# Designing a minibinder for the phage PhiH1 repressor

The target is the phage PhiH1 repressor protein, from Halobacteria.

Target sequence: MVERISWFSPVDYEILGFFENHDIRSSPHIIALNIDYDRQYVSKRCRVLFQQGILTQHTDGVYELSDEGRAFIKGDVPPERFEQDVSESD

Starting binder: NRPGETEEERDDRLDRALREAQDEFIEPDLDEETAIRRLRRSFRRAKEEGFSPRDIRAIVRVARRWLELSGQLSEEVERVMREALQ

Structure prediction before any mutation:
């Protein structure tokens, strides 16, 4: 089981699984179709994952895994690295 | 979907429901009878809150994932989940 990050949505694991399985650039629309979640909700989560450095944005609305995102999926980055950023957002 | 609800309000409500579905089923020793009661209550609650069929499928899928990870995905549990999606 992937270590839990308090601000992660259950959908974030599905988004990362999409990028792990496809190793491509994609939009929230295409991601949402592939994982069968609401498009607007997936778009919100992609934006959060981008702000936290797990996704990077090639152009507006097109995402891919960052180097740090790849390391996180492999288990090479401790979850504590990401926990503080959520509390600073407000 | 609720009348007059903005997309952001719906997204926030969905976010809470998905997290609750995960939290209710993350327990490693959840017995089947309790799991079924929680599933039925969660699905009834989601329908009463006016979630769309897509969002209900999402909530069910989150619950199913965590039950599968904990080894609690029995044939009876699967049947309960299929009934919720009809």
């Amino acid at each position: 089981m992937v270590e839990r990050i308090s601000w992660f949505s259950p959908v974030d694991y599905e988004i990362l699984g999409f990028f792990e399985n496809h190793d491509i650039r994609s939009s929230p629309h295409i991601i949402a179709l592939n994982i069968d979640y609401d498009r607007q909700y997936v778009s919100k989560r992609c934006r959060v994952l981008f702000q936290q450095g797990i996704l990077t944005q090639h152009t507006d609305g097109v995402y891919e895994l960052s180097d740090e995102g790849r390391a996180f999926i492999k288990g090479d980055v401790p979850p504590e690295r990401f926990e503080q950023d959520v509390s600073e957002s407000d | 979907n609720r009348p007059g609800e903005t997309e952001e309000e719906r997204d926030d409500r969905l976010d809470r429901a998905l997290r609750e579905a995960q939290d209710e089923f993350i327990e490693p020793d959840l017995d089947e009878e309790t799991a079924i009661r929680r599933l039925r209550r969660s699905f009834r609650r989601a329908k009463e809150e006016g979630f769309s069929p897509r969002d209900i499928r999402a909530i069910v899928r989150v619950a199913r994932r965590w039950l599968e990870l904990s080894g609690q995905l029995s044939e009876e549990v699967e049947r309960v989940m299929r009934e919720a999606l009809q």

The structures and binding effects described here, however plausible, are computed predictions rather than measurements.

## Mutant 1

Suppose the starting binder had alanine in place of Leu18 and glutamine in place of Arg61. Would it be predicted to bind more poorly?

Result: Yes, far more poorly. In the parent (the best design so far), Leu18 on helix 1 rests against target Pro10 and Tyr41, while Arg61 on helix 3 forms a salt bridge with target Asp36 and hydrogen bonds to nearby backbone. The mutant has no reliable docked position. Losing either the nonpolar bulk or the charge could be responsible.

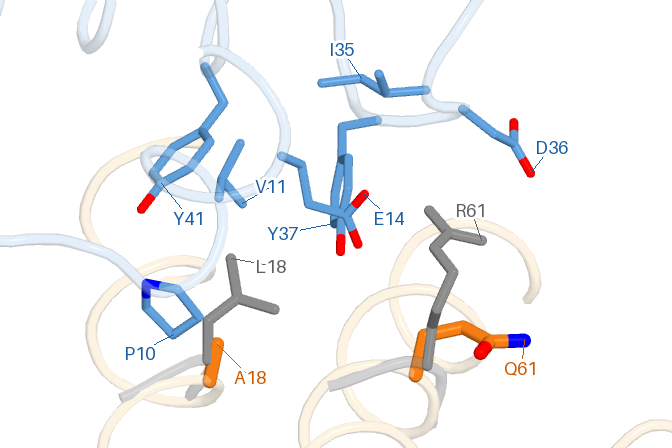
Ala18 and Gln61 laid onto the parent's pose near target Pro10, Asp36, Tyr37 and Tyr41, with old side chains gray, new ones orange and target residues blue. These views use one predicted model apiece and draw its polar contacts as dashes; the text follows the consensus of the predictions, so the two can differ.

## Mutant 2

True or false: with glutamine in place of Arg54, predicted binding falls below the parent's.

Result: False; it improves. On helix 3, arginine only grazes the target's Asp36–Asp38 loop. Glutamine hydrogen bonds to Asp36 and the Tyr37 backbone and lies against Tyr37, so the shorter, neutral amide apparently fits better. This mutant becomes the parent.

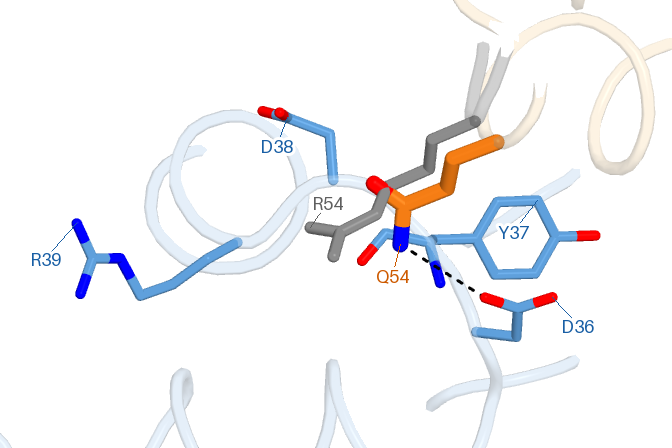
Glutamine in place of Arg54, beside target Asp36, Tyr37 and Asp38.

## Mutant 3

Are tryptophan in place of Asp11 and methionine in place of Arg19 likely to make the binder stickier?

Result: No, it is predicted to be less sticky. On helix 1, tryptophan meets target Asp38 and Tyr41, where aspartate touched Gln40 and sat near Asp38's like charge. Methionine cannot make Arg19's hydrogen bonds to the backbone of target Trp7 and Phe8. The salt bridge from binder Arg10 to Asp38 also disappears. Despite new polar contacts elsewhere, these losses may dominate, though neither mutation can be singled out.

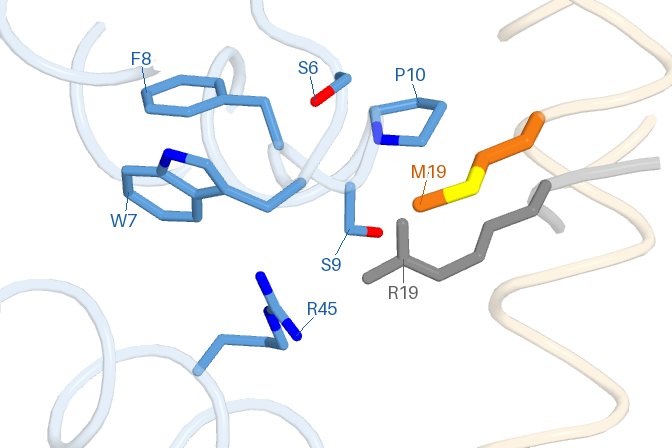
Methionine in place of Arg19, beside target Trp7, Phe8 and Ser9.

## Mutant 4

Sort asparagine in place of Asp29 into one of three predicted bins: stronger binder, weaker binder, or no change.

Result: Essentially no change. Neither residue at this binder loop position steadily touches the target, so the charge probably matters little. The parent stays.

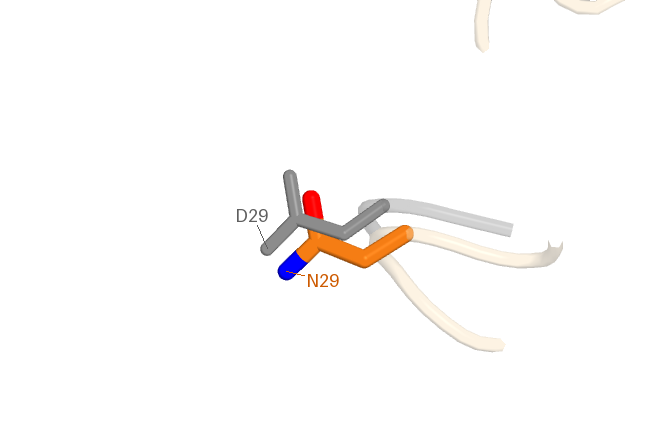
Asparagine in place of Asp29, with no target residue close enough to draw.

## Mutant 5

Suppose tryosine's phenol ring were introduced, with tyrosine in place of Leu69. Would predicted binding suffer?

Result: No, it is about as good as before. Leucine on helix 3 touches target Met1; tyrosine contacts both Met1 and Val2 and hydrogen bonds to their backbone. Chain ends are often mobile, which may make these additions worth little. Leucine is kept.

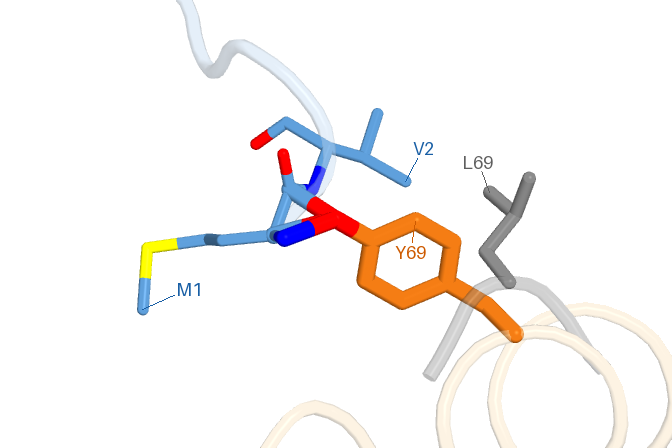
Tyrosine in place of Leu69, beside target Met1 and Val2.

## Mutant 6

True or false: with methionine in place of Asp11, the binder is no longer expected to bind as well as the parent.

Result: False; it is predicted to bind better. Methionine keeps the contact with target Gln40, adds Tyr41 and removes a negative charge near Asp38, although binder Leu18 slips off target Pro10. A flexible, nonpolar side chain seems to suit the neighboring tyrosine ring. This is the new parent.

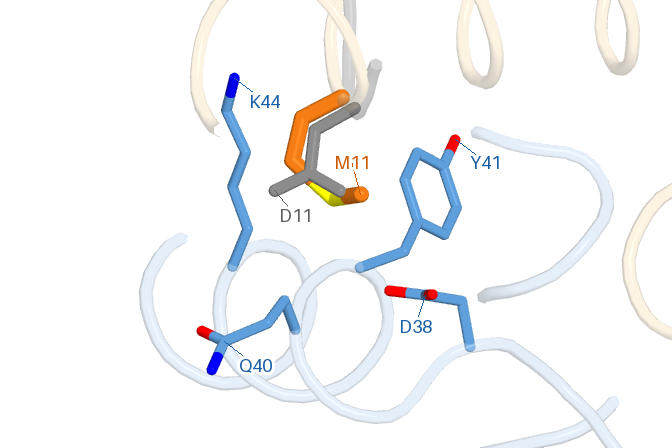
Methionine in place of Asp11, among target Asp38, Gln40, Tyr41 and Lys44.

## Mutant 7

Are phenylalanine in place of Arg65 and alanine in place of Leu69 likely to make the binder stickier?

Result: No, the prediction is less sticky. In this parent, Arg65 touches target Tyr13 and forms a salt bridge with Glu14; phenylalanine does neither. Position 69 has no steady contact before or after. The lost arginine contacts are the likelier cause, but the paired mutations leave that unproven.

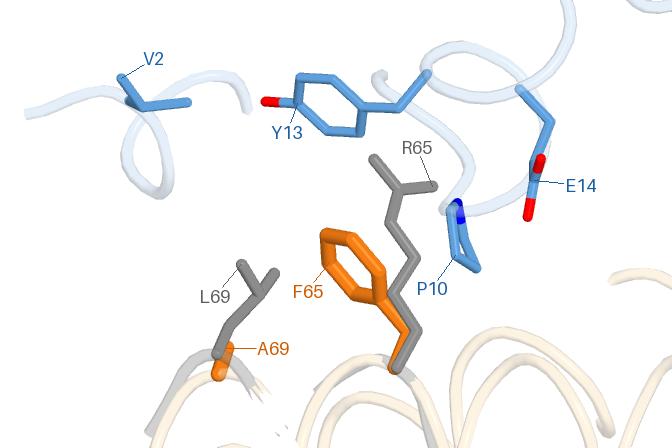
Phe65 and Ala69 replacing arginine and leucine, with target Val2, Pro10, Tyr13 and Glu14.

## Mutant 8

Which predicted bin takes glutamate in place of Asp23: stronger binder, weaker binder, or no change?

Result: No appreciable change. Either acid on helix 1 forms a salt bridge with target Arg4, which seems to tolerate the extra length. Binder Trp66 gains contact with target Met1 without evident benefit. Aspartate stays.

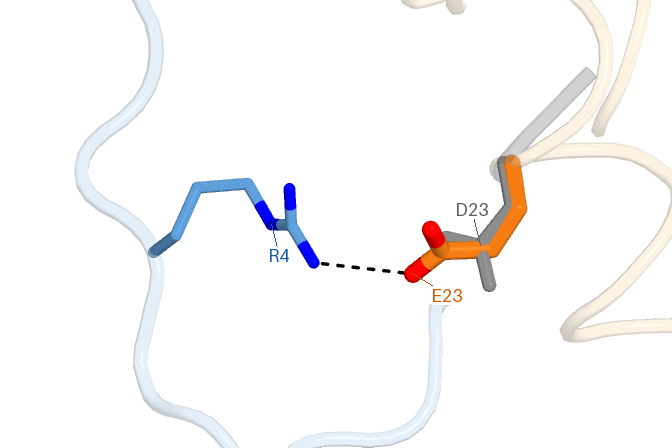
Glutamate in place of Asp23, beside target Arg4.

## Mutant 9

Suppose the parent carried histidine in place of Met11. Would it be modelled as a poorer binder?

Result: Yes, a far poorer one. Histidine keeps methionine's contacts with target Gln40 and Tyr41, adds Lys44 and hydrogen bonds to Asp38, so the contacts do not explain the drop. Perhaps a rigid, polar ring fits less comfortably than a flexible chain. Evidently, avoiding aspartate's charge is not enough here.

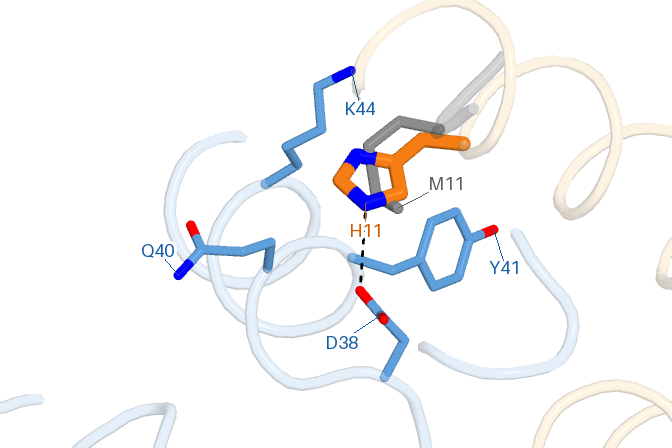
Histidine in place of Met11, among target Asp38, Gln40, Tyr41 and Lys44.

## Mutant 10

True or false: with alanine in place of Leu18 and histidine in place of Gln54, predicted binding no longer matches the parent's.

Result: True, it is much weaker. The parent's Leu18 lies against target Tyr41 and its Gln54 hydrogen bonds to Asp36 and Tyr37, whereas the mutant finds no dependable pose. Both mutants containing Ala18 fare this way, suggesting that leucine's bulk matters, though each carries a second mutation.

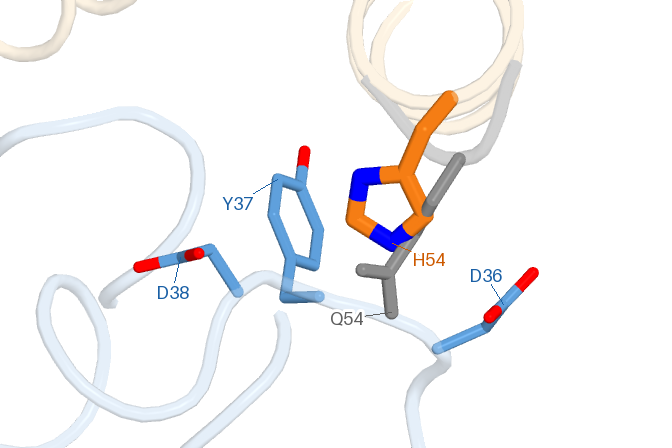
Histidine in place of Gln54, near target Asp36, Tyr37 and Asp38.

## Mutant 11

Are arginine in place of Gln22 and glycine in place of Ala58 likely to make the binder stickier?

Result: Yes, it is predicted to be stickier. On helix 1, arginine retains glutamine's contact with target Pro10 and reaches the Phe8 backbone with a hydrogen bond. On helix 3, glycine gives up most of alanine's contact with target Tyr37, while binder Trp66 gains Pro10. The new bond may help, or glycine may let the helix settle differently. Both mutations pass into the new parent.

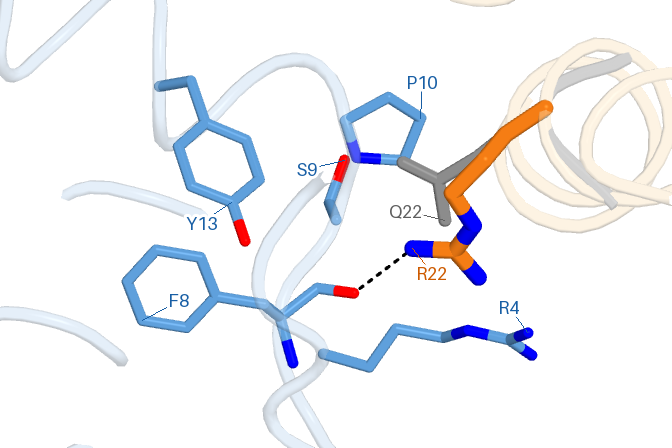
Arginine in place of Gln22, beside target Phe8, Ser9 and Pro10.

## Mutant 12

Sort glutamine in place of Arg19, together with tyrosine in place of Gly58, by predicted effect: stronger binder, weaker binder, or no change.

Result: A much weaker binder, with no trustworthy pose. Glutamine may be too short for Arg19's bonds to the backbone of target Trp7 and Phe8. Tyrosine may also crowd target Tyr37, which glycine only brushes. Either could account for the result.

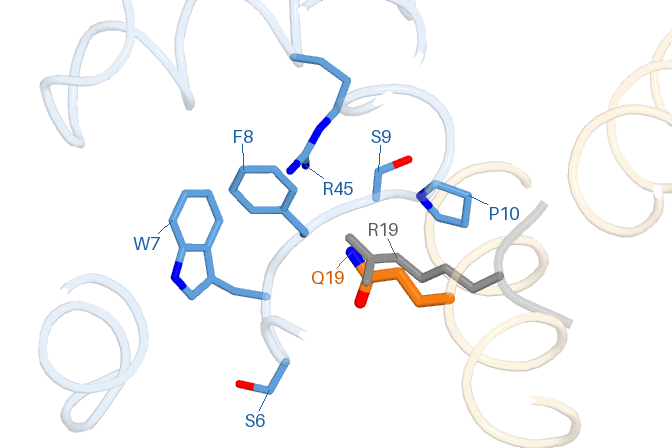
Glutamine in place of Arg19, near target Trp7, Phe8 and Ser9.

## Mutant 13

Suppose there were tyrosine in place of Ile26 and glutamate in place of Arg57. Would predicted binding be poorer?

Result: Yes, poorer. Tyrosine loses isoleucine's contact with target Arg4, and glutamate turns a salt bridge with target Asp36 into a meeting of like charges. Binder Gln54 and Trp66 also lose some packing. Repulsion is a plausible cause, but it is not tested alone.

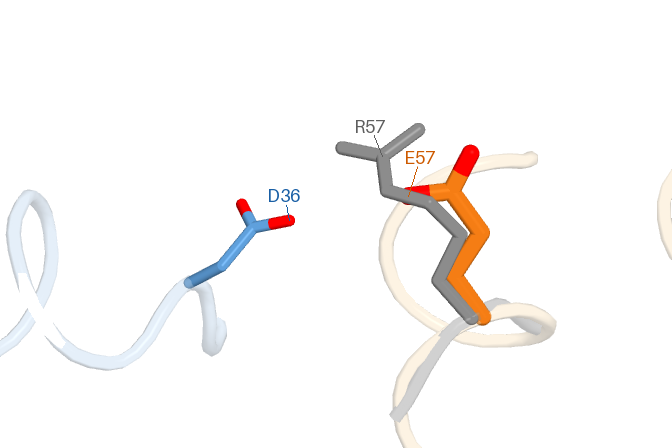
Glutamate in place of Arg57, beside target Asp36.

## Mutant 14

True or false: glutamate in place of Asp55 leaves predicted binding below the parent's.

Result: True, it is weaker. Both acids on helix 3 sit near target Asp38, so the contacts offer no clear explanation. The longer side chain might bring the like charges closer.

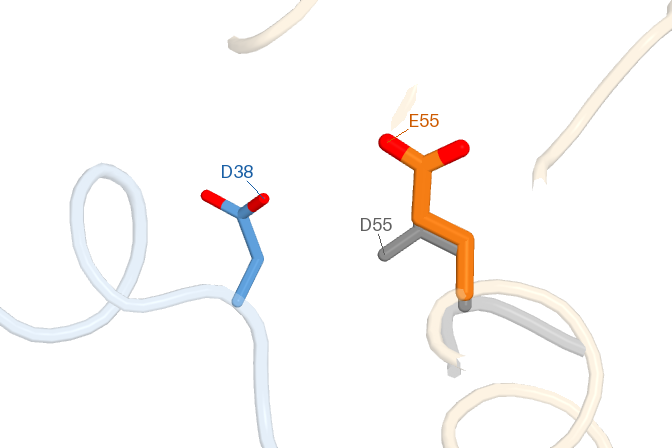
Glutamate in place of Asp55, beside target Asp38.

## Mutant 15

Are glutamate in place of Gln54 and aspartate in place of Ser70 likely to make the binder stickier?

Result: No, it is expected to be far less sticky. Glutamate loses glutamine's hydrogen bonds to target Asp36 and Tyr37 and puts a negative charge near Asp38. Position 70 makes no steady contact either way, so suspicion falls on position 54, without proof.

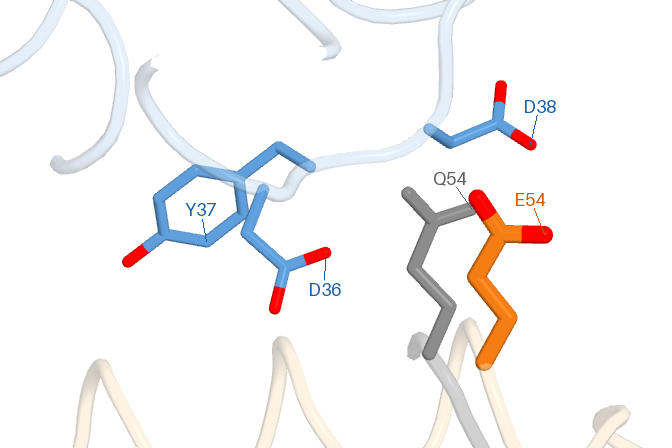
Glutamate in place of Gln54, near target Asp36, Tyr37 and Asp38.

## Mutant 16

Sort lysine in place of Arg65 into a predicted bin: stronger binder, weaker binder, or no change.

Result: Practically no change. In this parent, Arg65 no longer bridges to target Glu14 and only skims Tyr13, as does lysine. With the charge preserved, there seems little to gain or lose. Arginine stays.

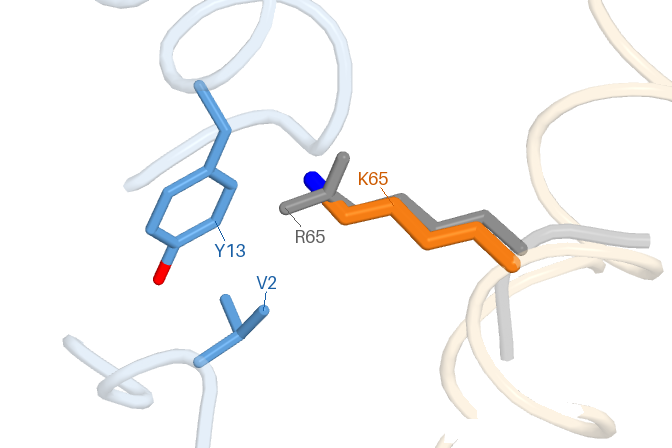
Lysine in place of Arg65, near target Val2 and Tyr13.

## The final design

Mutant 11 is the best overall, carrying Met11, Arg22, Gln54 and Gly58. It is predicted to bind far better than the starting design, with a confidently modelled interface.

Final sequence: NRPGETEEERMDRLDRALREARDEFIEPDLDEETAIRRLRRSFRRAKEEGFSPQDIRGIVRVARRWLELSGQLSEEVERVMREALQ

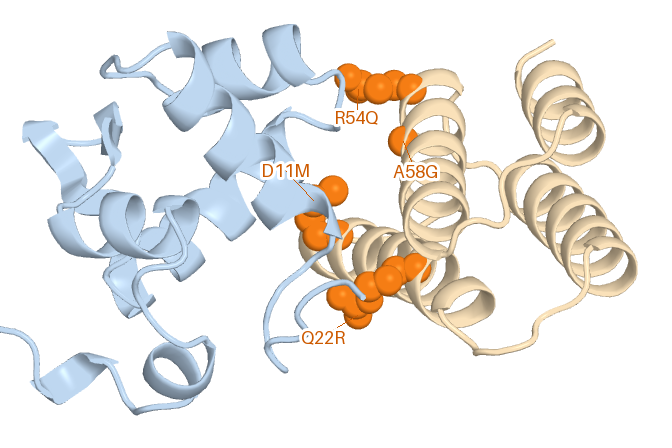
The final complex, with the target pale blue, the binder pale orange and side chains that differ from the start as orange spheres.

## What this target wants

Around target Tyr41, the predictions favor nonpolar side chains from helix 1: Met11, Leu14 and probably a full-sized Leu18. Along the target's Trp7–Phe8 backbone, they appear to favor long hydrogen-bond donors, Arg19 and Arg22, with Val62 and Trp66 covering neighboring Pro10.

At the acidic Asp36–Asp38 loop, they favor a neutral amide at binder position 54, supported by salt bridges from Arg10, Arg57 and Arg61. Position 58 probably needs to stay small. The single mutations at positions 11 and 54 give the clearest evidence of gains.

The predictions argue against histidine at 11, glutamate at 55 and, less directly, new acids at 54 or 57. Extra contacts with the target's N-terminal tip bring little predicted benefit.